# Shaping a nanobody against a DUF35 protein

The target is a DUF35 domain-containing protein from Pseudomonadota, and the binder is a 115-residue nanobody.

Target sequence: MSNDQAPKDYRESLIHLEYQYTAGSATTTFLNQVKEGRLVGQACPKCQAVYVPPRGSCPRDGIATTIEVPLTDKGCIESFTVVHIPIPGNPIVPPYVCAMVRLDKANISFLHLIQGVEIDNIRIGMRIQAVWKPKEEWTHSLENIKWFAPIDEPDIDVSTLRFQAS

Starting nanobody: QVQLQESGGGLVQAGGSLRLSCAASGSISSKYNMTWYRQAPGKQREWVATMTSRGKLDYASSVEGRFTLSRDNAKNTVYLQMNSLKPEDTAVYYCNLWSYEDNYWGQGTQVTVSS

Both the structures and the binding outcomes here are computed predictions, not measurements. Residues are numbered sequentially along each chain, without an antibody numbering scheme.

The starting nanobody sits against a target loop containing P45 and K46 and the strands nearby. Its Y37, W47 and T50 hydrogen-bond to that loop's backbone, while its Y37, N96 and N103 converge on target Q48. Its N33, T52 and W98 gather around target I67, and its Y100 rests on target V69 and P70.

Each round edits the best nanobody so far, the parent sequence, and is compared with it.

## Round 1: Y100→F/E101→T

Y100→F/E101→T, in CDR3, is expected to leave affinity about unchanged, so the parent sequence stays. F100 covers target V69 and P70 as tyrosine does, suggesting the hydroxyl adds little. T101 gives up a faint contact with target K105, and the binder's R54 loses its salt bridge to target E68.

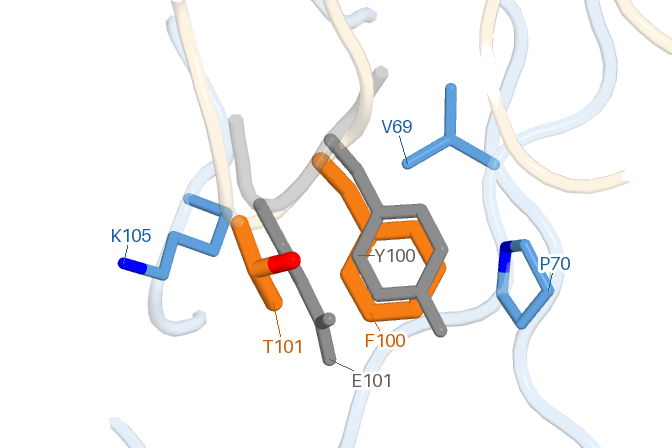
Y100→F/E101→T beside target V69, P70 and K105, with old side chains gray, new ones orange and target residues blue. Only one of the repeated predictions is pictured each time, with dashes for its possible hydrogen bonds; the description keeps to bonds found in a majority of the models.

## Round 2: W98→F/Y100→D

W98→F/Y100→D is expected to reduce affinity sharply, and no reliable pose emerges. In the parent sequence, W98 lies across target A43, Q48 and I67. A smaller ring may underfill that space, while aspartate brings charge to the nonpolar V69 and P70. Neither edit is kept.

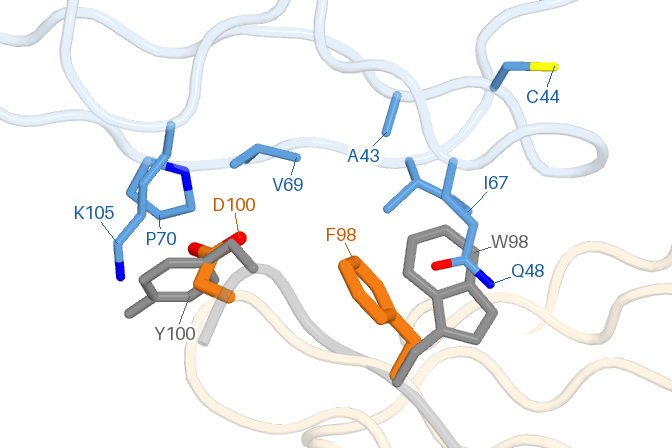
W98→F/Y100→D, overlaid on the earlier pose, near target A43, Q48, I67 and V69.

## Round 3: Y100→V/E101→D

Y100→V/E101→D is expected to enhance affinity and becomes the parent sequence. V100 keeps target V69 and trades P70 for K105. Where E101 only grazes target K105, the shorter D101 forms a salt bridge with it. The edits may cooperate, with valine against the lysine's hydrocarbon stem and aspartate meeting its charge.

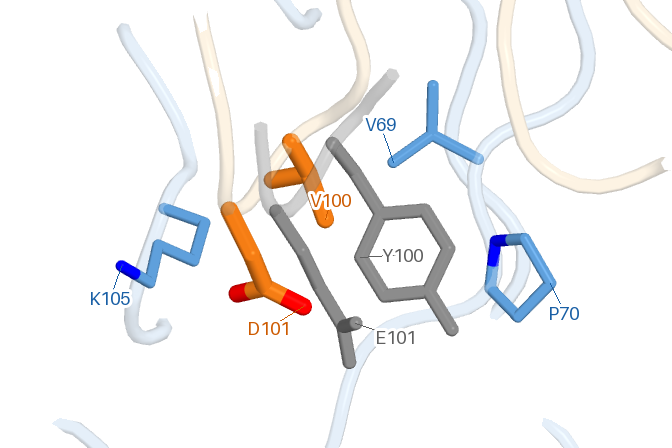
Y100→V/E101→D with target V69, P70 and K105.

## Round 4: N96→T/V100→M

With N96→T/V100→M, affinity is expected to fall, and the pair is dropped. M100 touches the same target residues as valine, V69 and K105. The clearer change is in CDR3 position 96, where threonine seems too short to keep asparagine's hydrogen bond to target Q48.

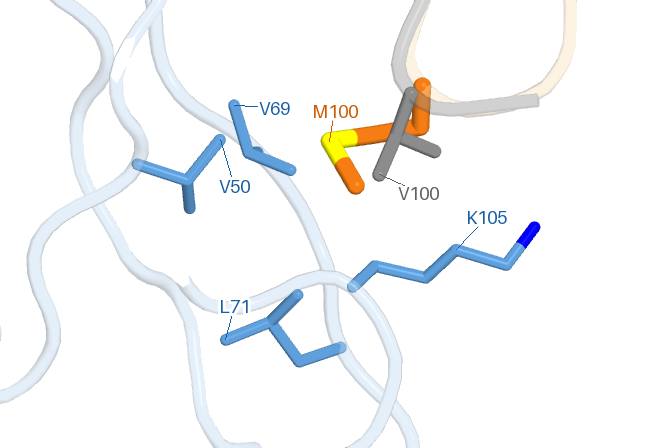
V100→M among target V50, V69, L71 and K105.

## Round 5: N33→F/K56→L

N33→F/K56→L is expected to reduce affinity greatly and is discarded. In the parent sequence, N33 in CDR1 lies against target I67, and K56 in CDR2 against target T66. Hydrophobic replacements might seem to suit such packing, but the variant has no dependable pose to show what goes amiss.

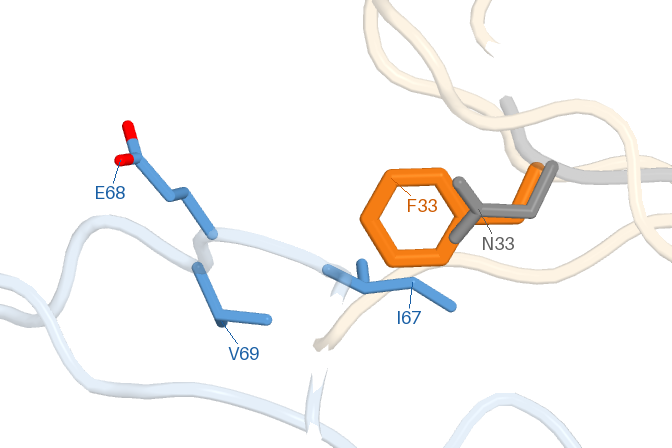
N33→F near target I67, E68 and V69.

## Round 6: N33→P/N103→E

A steep drop in affinity is expected from N33→P/N103→E, so the parent sequence stands. The placement is again uncertain. Proline could distort CDR1 beside target I67, while glutamate, unlike asparagine, cannot donate a side-chain hydrogen bond to target Q48.

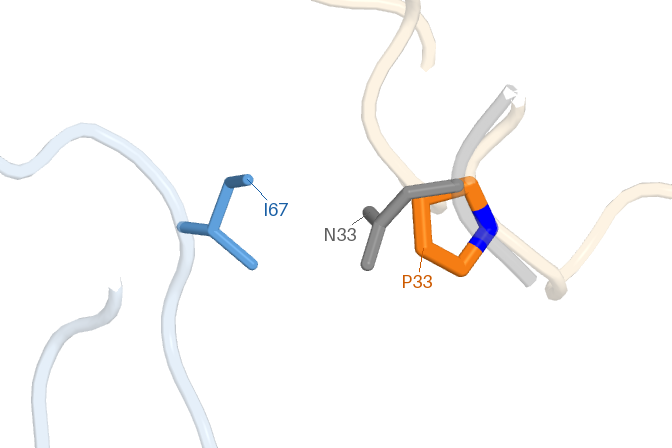
N33→P, overlaid on the earlier pose, beside target I67.

## Round 7: K56→E/N103→K

K56→E/N103→K is expected to enhance affinity, and both edits carry forward. K103 preserves the hydrogen bond to target Q48, while E56 only brushes the target's T66, which K56 lies against. These contacts do not explain the gain.

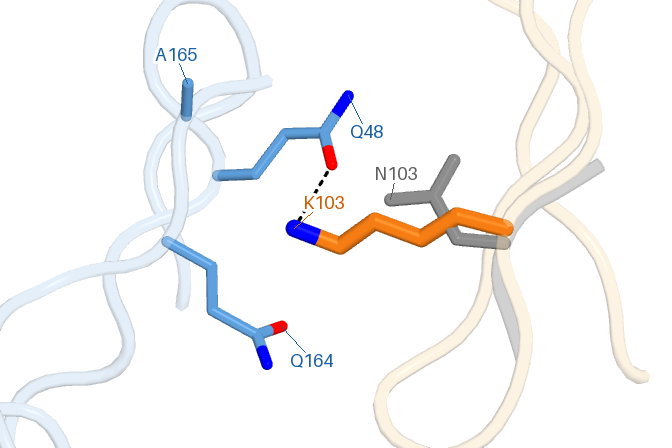
N103→K with target Q48, Q164 and A165.

## Round 8: T35→K/D101→P

T35→K/D101→P is expected to reduce affinity heavily, leaves no trustworthy pose and is set aside. Proline removes the charge that pairs with target K105 and constrains CDR3. In CDR1, T35 only skims target P45, and a long, charged lysine may be hard to accommodate there.

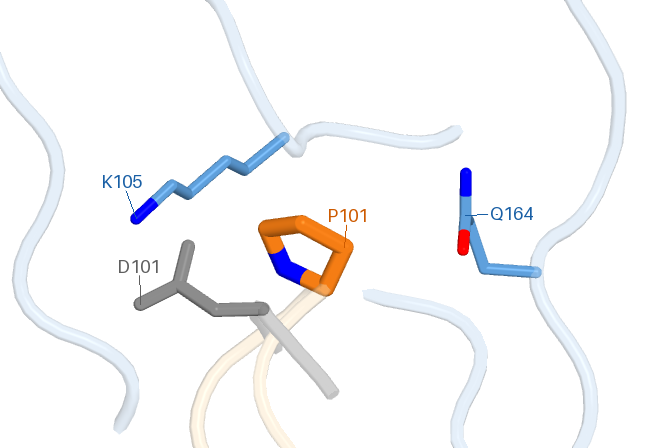
D101→P near target K105 and Q164.

## Round 9: N33→M/W98→V

For N33→M/W98→V, affinity is expected to be far lower, and neither edit survives. Both original residues touch target I67, and valine offers little of the surface that tryptophan spreads over target A43 and Q48. With no convincing pose, their separate effects remain unknown.

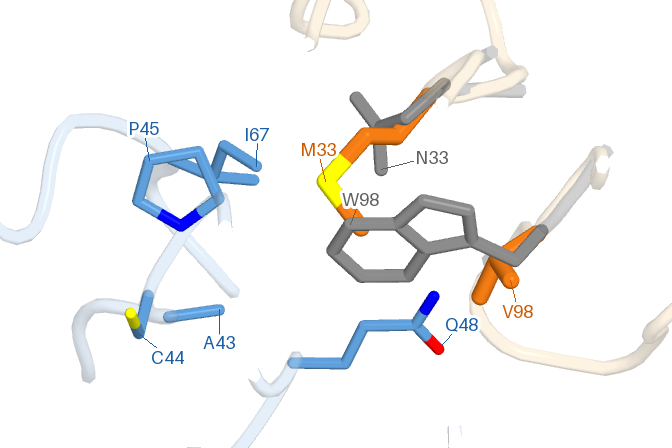
W98→V/N33→M, overlaid on the earlier pose, with target A43, P45, Q48 and I67.

## Round 10: T52→Y/D58→K

T52→Y/D58→K, in CDR2, is expected to reduce affinity and is not kept. Y52 extends threonine's contact with target I67 to P45 and T66. K58 stays on target P45 but loses aspartate's packing and hydrogen bond with T66, which now bonds to the binder's E56. Broader contact evidently need not mean a better fit.

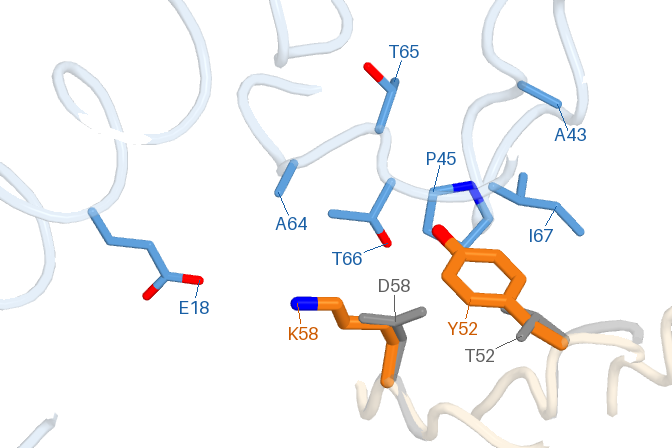
T52→Y/D58→K near target P45, T66 and I67, with the old binder overlaid on the new pose.

## Round 11: T50→Q/D58→Y

T50→Q/D58→Y is expected to reduce affinity severely, so the parent sequence remains. No credible pose is found. The original T50 nestles against target P45 and hydrogen-bonds to its backbone, a close arrangement that glutamine may be too long for. Tyrosine also adds bulk where D58 meets target P45 and T66.

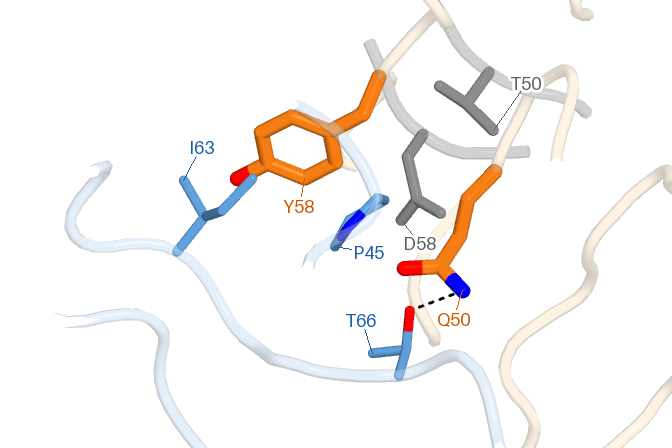
D58→Y/T50→Q beside target P45, I63 and T66.

## Round 12: D58→Y/K103→N

Little change in affinity is expected from D58→Y/K103→N, and it is not adopted. Y58 retains contact with target P45 and the hydrogen bond to T66, and N103 still bonds to target Q48. The binder's R45 and E56 gain hydrogen bonds to target S166 and T66, respectively. Tyrosine's acceptability here makes T50→Q the likelier problem in round 11.

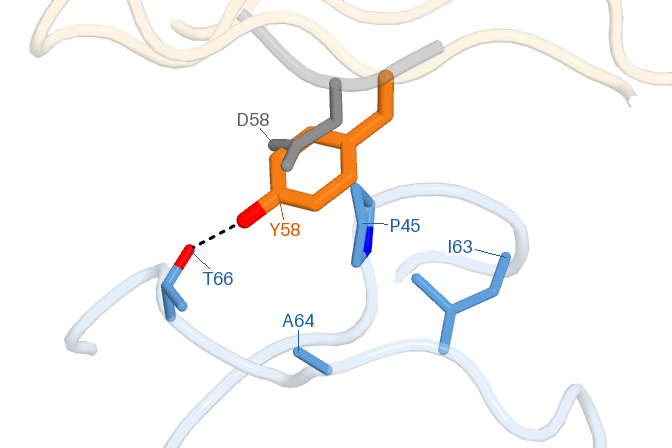
D58→Y with target P45, I63, A64 and T66.

## Round 13: E56→G/W98→S

E56→G/W98→S is expected to reduce affinity drastically and is dropped, with no settled pose. E56 makes only a glancing contact with target T66, so suspicion falls on stripping the tryptophan from target A43, Q48 and I67, though glycine could also loosen CDR2.

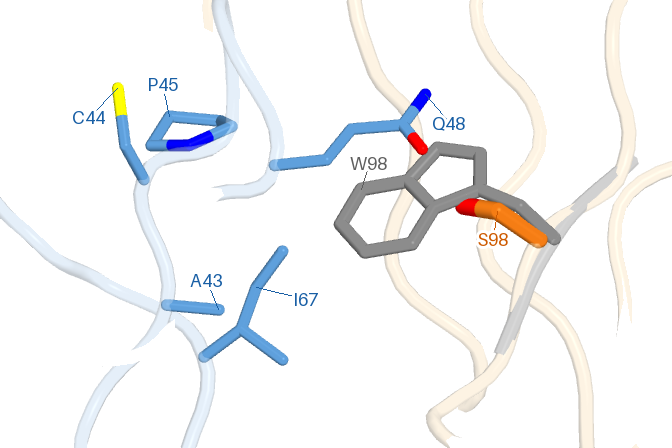
W98→S, overlaid on the earlier pose, with target A43, P45, Q48 and I67.

## Round 14: R54→Q/D101→K

R54→Q/D101→K is expected to reduce affinity by a wide margin, and the parent sequence holds. Neither new residue keeps a steady target contact. R54 has only a marginal contact with target E68 to lose, whereas K101 replaces the salt bridge to target K105 with a like charge, plausibly the greater cost.

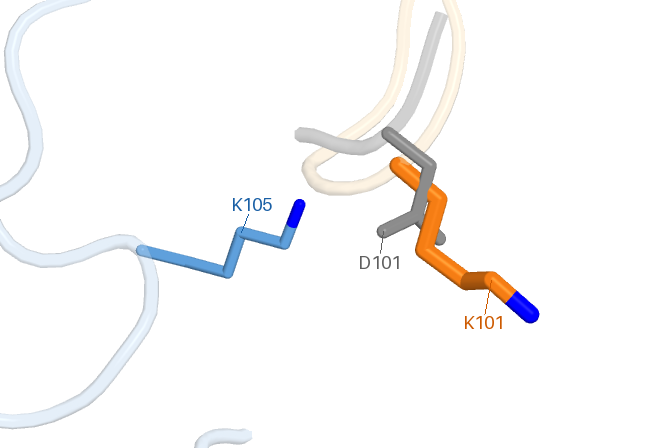
D101→K and target K105.

## Round 15: T35→V/N96→L

Lower affinity is expected for T35→V/N96→L, which is discarded. L96 cannot make asparagine's hydrogen bond and hardly touches target Q48, while V35 grazes target I67 instead of P45. The binder's W47 and T50 lose their bonds to the backbone of target P45, and its Y37 switches from K46 to P45. Added packing on target T66 and V50 apparently fails to compensate.

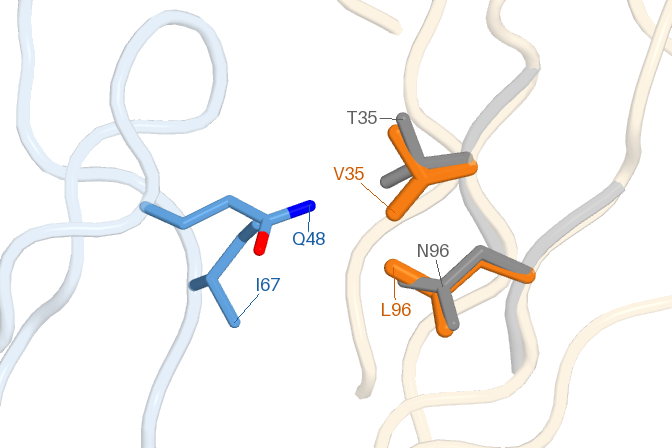
N96→L/T35→V near target Q48 and I67, with the old binder overlaid on the new pose.

## Round 16: R54→T/D58→V

R54→T/D58→V is expected to enhance affinity, and both edits are kept. T54 gives up arginine's faint contact with target E68. V58 leaves target T66 but stays against P45, whose nonpolar ring may suit valine better than aspartate. The binder's E56 now packs against target T66 and hydrogen-bonds to it.

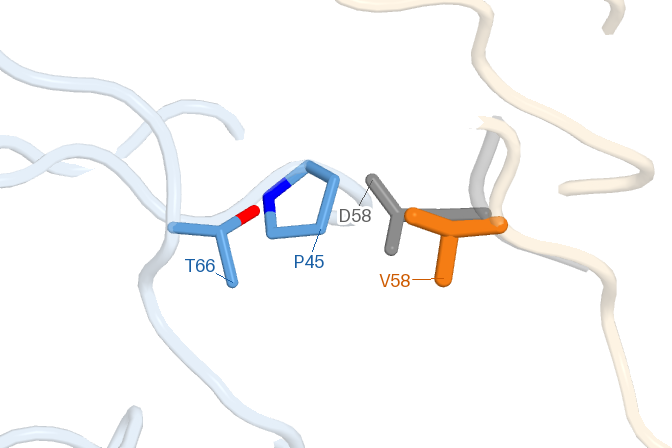
D58→V beside target P45 and T66.

## What this target wants

The best design carries R54→T/K56→E/D58→V/Y100→V/E101→D/N103→K. Its modelled interface is confident, and its predicted affinity is far higher than the starting nanobody's.

Final nanobody: QVQLQESGGGLVQAGGSLRLSCAASGSISSKYNMTWYRQAPGKQREWVATMTSTGELVYASSVEGRFTLSRDNAKNTVYLQMNSLKPEDTAVYYCNLWSVDDKYWGQGTQVTVSS

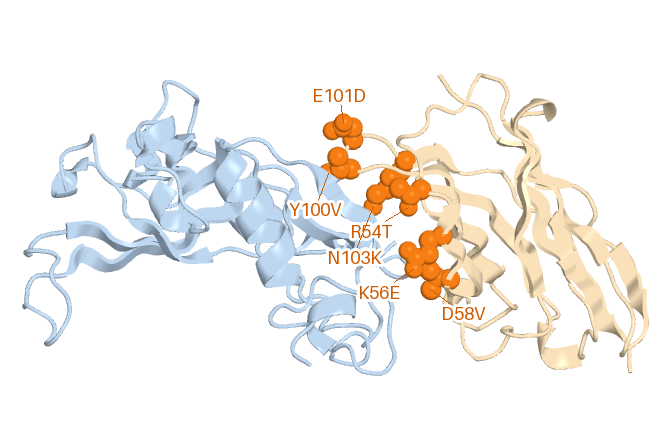
The final complex, with the target pale blue, the binder pale orange and side chains that differ from the start as orange spheres.

Since every edit comes paired, lessons about single positions are inferences. The predictions favor preserving the binder's core: Y37, W47 and a compact T50 bonding to the backbone of target P45 and K46, a broad W98 over target A43, Q48 and I67, and modest N33 and T52 beside I67. Target Q48 appears to want hydrogen-bonding partners, supplied by Y37, N96 and either lysine or asparagine at 103.

Around that core, they favor a short acid at binder position 101 for target K105, valine at 100 against target V69, and valine at 58 against target P45, with E56 meeting target T66. Arginine at 54 seems dispensable.

They argue against shrinking W98, replacing N33 or N96, enlarging T50 or T52, and putting lysine or proline at 101.